The starting design is a 67-residue minibinder with three helices, set against a Fis family transcriptional regulator from Glaciecola.

Target sequence: MNKTVKKLESNLVRALTVACEQAKLEVSGFEWLTHTAEYSNFPKSLLIRCIFDDDASLHKAKDSAHDLTIIRCIHKALLNAGILLQNPKKHVLFDTEQACEREHEGNWKKRIQTRH

Starting design: NEQEEKMSVGDKKFSDAQLEAQYADAEEIIRDAEADTEEDPVERQIKIDMLHTFMRRVRNILIKRNQ

Backbone model:
Amino acid sequence: MNKTVKKLESNLVRALTVACEQAKLEVSGFEWLTHTAEYSNFPKSLLIRCIFDDDASLHKAKDSAHDLTIIRCIHKALLNAGILLQNPKKHVLFDTEQACEREHEGNWKKRIQTRH
Amino acid sequence: NEQEEKMSVGDKKFSDAQLEAQYADAEEIIRDAEADTEEDPVERQIKIDMLHTFMRRVRNILIKRNQ
């Protein structure tokens, strides 16, 4: 990984850490996030997976529009890092620990590769 | 707000040229969002407002650097 890509990834990880910490304070049941990116096509290729503890807490968040709260936390943190997304909603995916346990025996590496 | 200012201003991360490019990119995103008839109007406006707040912050940084 060259120096420019390393700086970009470090900047991205710092920004997403801020977003994750803020979202955890505001949205019950949200636990962690992870990202994938192809830096030859950045930021268009950026995907952020936001993980809730169970399906019920995710459904409750969507019913109360707290999923949109998480997207706004991410958008704000990325803007502050100079990463501008055309449409932040298209870059954010939601999932649950419960679904991963049920469908992939808790193996997130496998689940992310198969595109849920 | 305070978190946006701390991440952009305190670190002096970006050159004037990079900040100007970010400002121009934000303007383009706003124009595209205003033309998008398929997005929920409330969510579109929240996105636009966040971009305007970001643009004001960039402008203020550039003004201060030229003093």

Binder helix 3 lies along a helical stretch of the target. Its Glu43 touches target Leu68 and forms a salt bridge with Arg72, while Ile46 rests on Arg72, Met50 on His75 and Lys76, Leu51 on Leu79, and Phe54 on Leu79 and Leu84. Helix 2 follows a target loop, with binder Gln22 against Leu84, Ile29 against Leu84 and Gln86, and Asp32 hydrogen-bonded to Gln86. Nearer the binder's N-terminus, Met7 meets target Val18, Phe14 covers Ala81 and Gly82, and Lys13 hydrogen-bonds to Asn11 close to the like-charged Arg14. All structures and binding outcomes here are computed, and none has been tested by experiment.

Once Q22K is made, the predicted interaction with the target is greatly strengthened. The original glutamine in helix 2 only leans on target Leu84, whereas lysine keeps that contact, reaches Gly82 and hydrogen-bonds to its backbone. The longer side chain probably brings a donor within range of an exposed carbonyl while its methylene groups cover the leucine. This mutant becomes the running best.

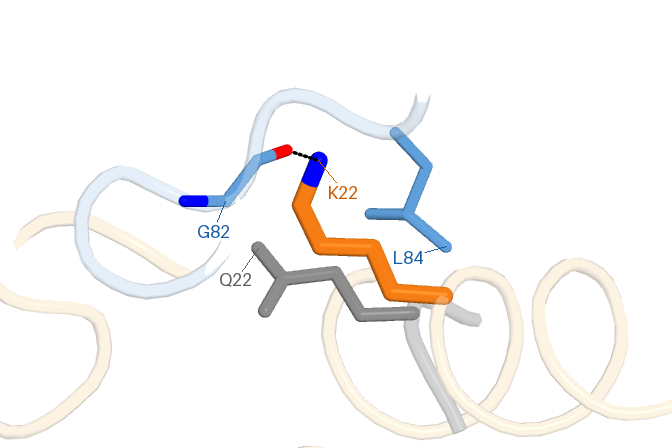
Q22K beside target Gly82 and Leu84, with the old side chain in gray, the new one in orange and target residues in blue. Dashes in these pictures mark polar contacts in a single prediction; the text counts only contacts that most of the models share.

Within the binder, the A33L/R57M change sharply decreases predicted affinity. Arg57 in helix 3 hydrogen-bonds to target Asn80, which methionine only grazes. In helix 2, Leu33 brushes target Gln86 where alanine had no stable contact, and elsewhere binder Glu43 leaves Leu68. The lost hydrogen bond is a plausible cause, although neither mutation is tested alone. Both are dropped.

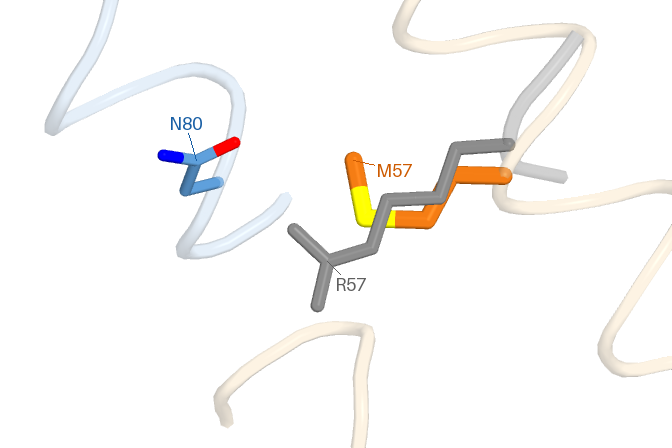
R57M beside target Asn80.

E28R is expected to strengthen the complex. Glu28 in helix 2 has no lasting contact with the target, but arginine hydrogen-bonds to Gln86, presumably helped by its greater reach and its guanidinium donors. Binder Lys13, which had moved away from target Arg14 with Q22K, returns to its vicinity without cancelling the gain. E28R is carried forward with Q22K.

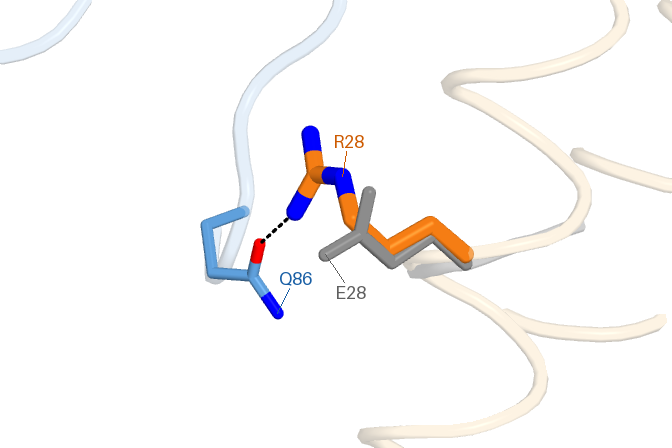
E28R beside target Gln86.

What I29L/D32A does is reduce modelled binding. Leucine retains the contacts of Ile29 with target Leu84 and Gln86, but alanine cannot replace the hydrogen bond from Asp32 to Gln86. Binder Arg28 also loses its bond to Gln86, Lys22 leaves Leu84, and Phe14 leaves Gly82. The pair appears to loosen the fit along the target loop and is not kept.

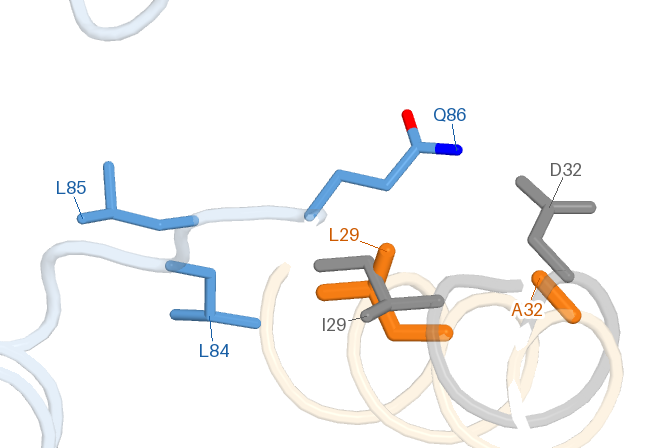
I29L/D32A with target Leu84, Leu85 and Gln86.

With the running best as the baseline, V9A/E43H lowers predicted affinity. In helix 1, the backbone hydrogen bond between Val9 and target Asn80 disappears. In helix 3, histidine trades the Arg72 salt bridge and Leu68 packing for glancing contacts with target Leu68, Ile71, Arg72 and Lys89. Either site could contribute, and both mutations are set aside.

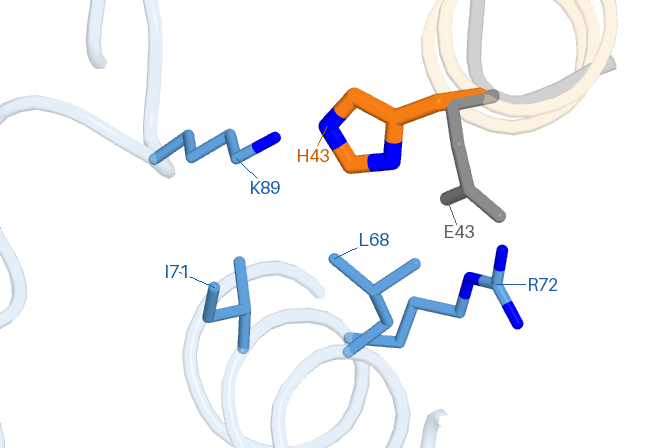
E43H among target Leu68, Ile71, Arg72 and Lys89.

V42E registers as probably neutral for computed affinity. Neither valine nor glutamate at this helix 3 position holds a contact with the target. The neighbouring Glu43 switches its salt bridge from target Arg72 to Lys89, and binder Lys13 moves away from Arg14, with no evident net benefit. Valine stays.

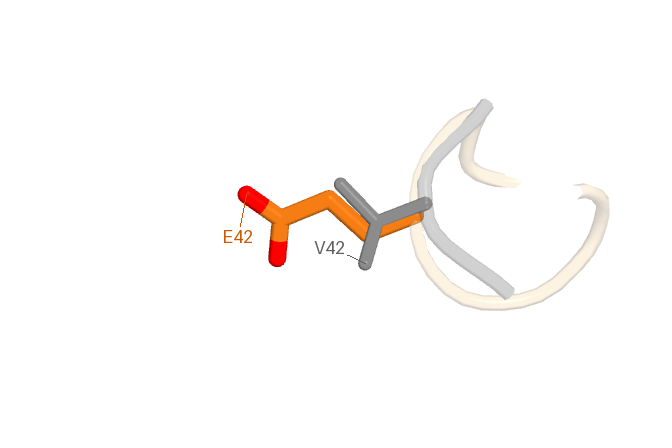
V42E, with no target residue near enough to be drawn.

Once M7H/I29Q is made, the predicted interaction is severely undermined, and the binder can no longer be placed reliably on the target. In the running best, Met7 lies against target Arg14 and Ile29 against Leu84 and Gln86. A polar amide may be a poor substitute for isoleucine next to Leu84, but its effect cannot be separated from that of the histidine. Neither is retained.

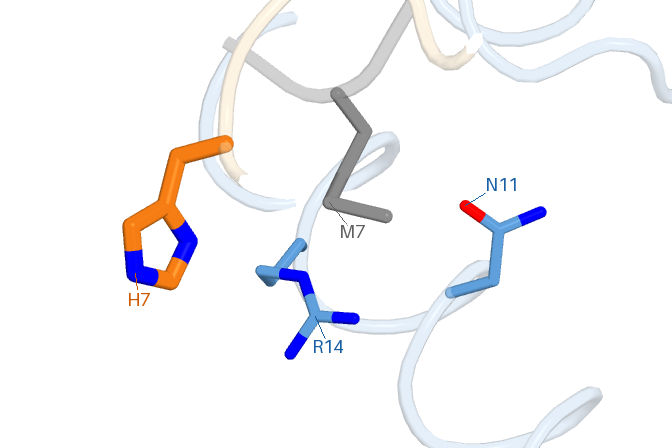
M7H laid onto the earlier design's pose, with target Asn11 and Arg14.

Within helix 3, the E43I/M50Y change greatly decreases expected affinity and leaves no trustworthy model of the complex. Isoleucine cannot form the salt bridge that Glu43 makes with target Arg72, and a rigid tyrosine ring may not fit where flexible Met50 lies across His75 and Lys76. These are inferences from the old contacts alone. The running best is unchanged.

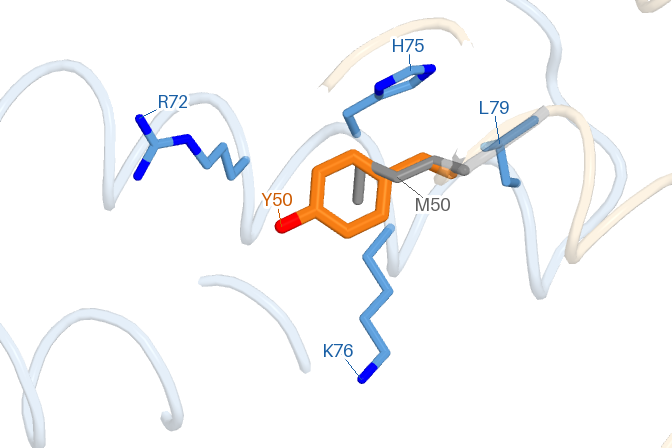
M50Y laid onto the earlier design's pose, with target Arg72, His75, Lys76 and Leu79.

F14M/F54N is expected to weaken the complex substantially, and the bound position is again uncertain. The mutant removes the loop phenylalanine that covers target Ala81 and Gly82, along with the helix 3 phenylalanine that spans Leu79 and Leu84. Loss of broad nonpolar packing is a likely explanation, though the share of each ring is unknown. Both phenylalanines remain.

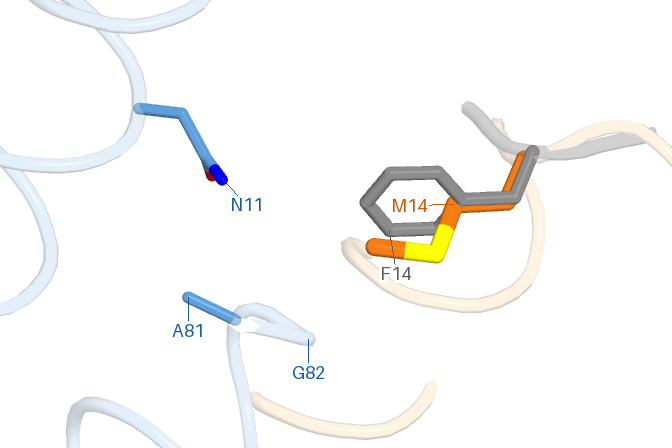
F14M laid onto the earlier design's pose, with target Asn11, Ala81 and Gly82.

The effect of K22N is a large reduction in predicted binding. Asparagine still touches target Leu84 but loses both the packing and the backbone hydrogen bond at Gly82, much like the original glutamine. Both amides can donate hydrogen bonds, so the advantage of lysine probably lies in its length, perhaps aided by its charge. Lys22 is kept.

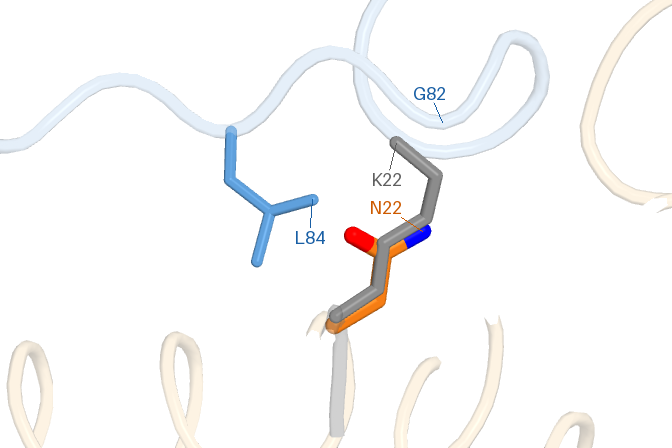
K22N beside target Gly82 and Leu84.

Relative to the running best, V9E keeps predicted affinity near baseline. The backbone hydrogen bond from position 9 to target Asn80 is lost, while binder Lys47 gains a contact with Pro88. That bond therefore seems either dispensable or readily offset. The mutation is not carried forward.

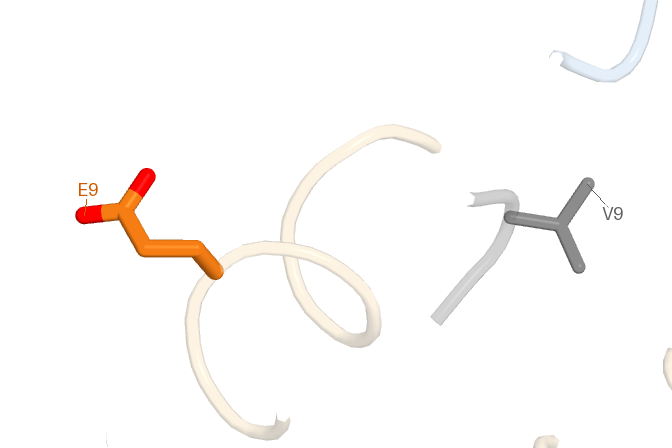
V9E, with the old binder laid onto the new pose and no target residue near enough to be drawn.

S8Y/E43K is flagged for a large predicted loss of affinity. Ser8 in helix 1 skims target Asn80, and tyrosine makes similarly faint contact with Arg14 and Ala81. Lys43 still rests on target Leu68 but gives up the Arg72 salt bridge and sits near Lys89. Repulsion at this basic patch is a reasonable explanation, although the tyrosine may contribute. The pair is discarded.

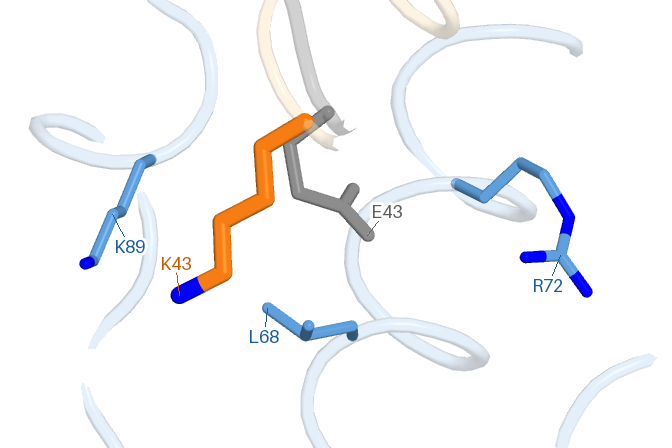
E43K with target Leu68, Arg72 and Lys89.

Once D25Q is made, the modelled interaction is preserved much as in the running best. Asp25 in helix 2 scarcely reaches target Leu84, whereas glutamine settles against it. Binder Arg28 meanwhile loses its hydrogen bond to Gln86, so a gain and a loss may cancel. The mutation is not adopted.

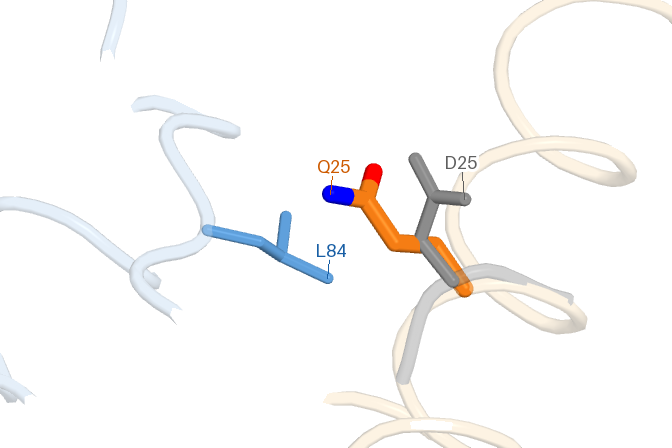
D25Q beside target Leu84.

At the same binder position, the D25V change does not appreciably alter predicted affinity. Valine also makes closer contact with target Leu84, this time with no loss elsewhere. Taken with D25Q, this suggests that extra packing here adds little, perhaps because binder Lys22, Ile29 and Phe54 already surround the leucine. Asp25 remains.

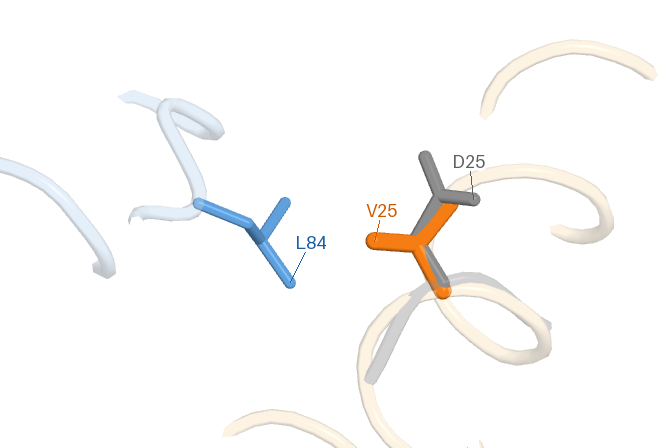
D25V beside target Leu84.

M7D/D11L is expected to strengthen the complex. Position 7 leaves target Arg14 and, as aspartate, lies against Asn80 and hydrogen-bonds to it. Leu11 also rests on Asn80, where Asp11 had no persistent partner, and the backbone bond from binder Val9 is lost. Helix 1 appears to gain from holding this asparagine with side chains, though neither mutation can be credited alone. Both enter the running best.

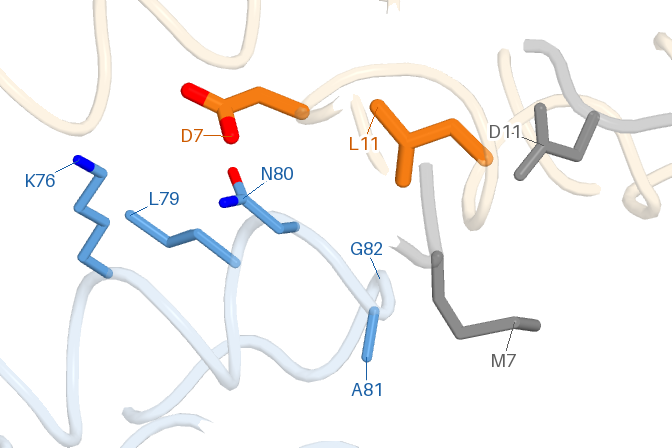
M7D/D11L, with the old binder laid onto the new pose, beside target Lys76, Leu79, Asn80, Ala81 and Gly82.

What E43Q does is leave predicted binding essentially as it was. Glutamine keeps the contact with target Leu68 and loses the Arg72 salt bridge, which therefore seems to contribute little. The earlier losses with histidine, isoleucine and lysine here more likely reflect shape, positive charge or the accompanying mutations. Glu43 is retained.

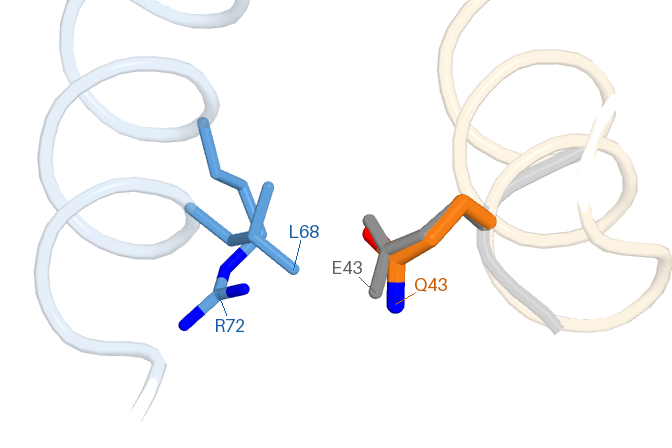
E43Q beside target Leu68 and Arg72.

The highest-ranked design is M7D/D11L/Q22K/E28R, which has a confidently modelled interface and is predicted to bind far better than the starting design.

Final sequence: NEQEEKDSVGLKKFSDAQLEAKYADAERIIRDAEADTEEDPVERQIKIDMLHTFMRRVRNILIKRNQ

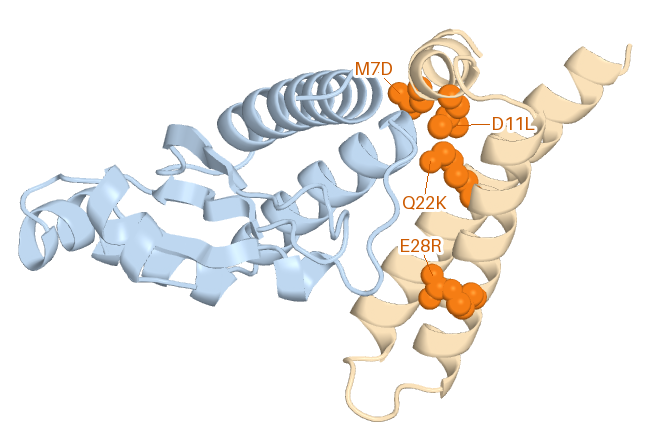
The whole final complex, with the target in pale blue, the binder in pale orange and side chains that differ from the start as orange spheres.

The predictions favor a binder that hydrogen-bonds to target Asn80, Gly82 and Gln86 while covering Leu79 and Leu84. The clearest preferences are for long, basic donors in helix 2: lysine at position 22 for the Gly82 backbone and arginine at 28 for Gln86. Evidence from paired mutations supports binder Asp7, Leu11 and Arg57 around Asn80, a hydrogen-bonding aspartate at 32, and nonpolar packing by Phe14, Ile29, Met50 and Phe54. Binder position 43 accepts glutamate or glutamine against Leu68, while the single mutations at 9, 25 and 42 offer no advantage. The predictions disfavor shorter amides at 22 and, less certainly, polar side chains at 29 or 54, a bulky ring at 50, and a positive charge at 43 beside target Arg72 and Lys89.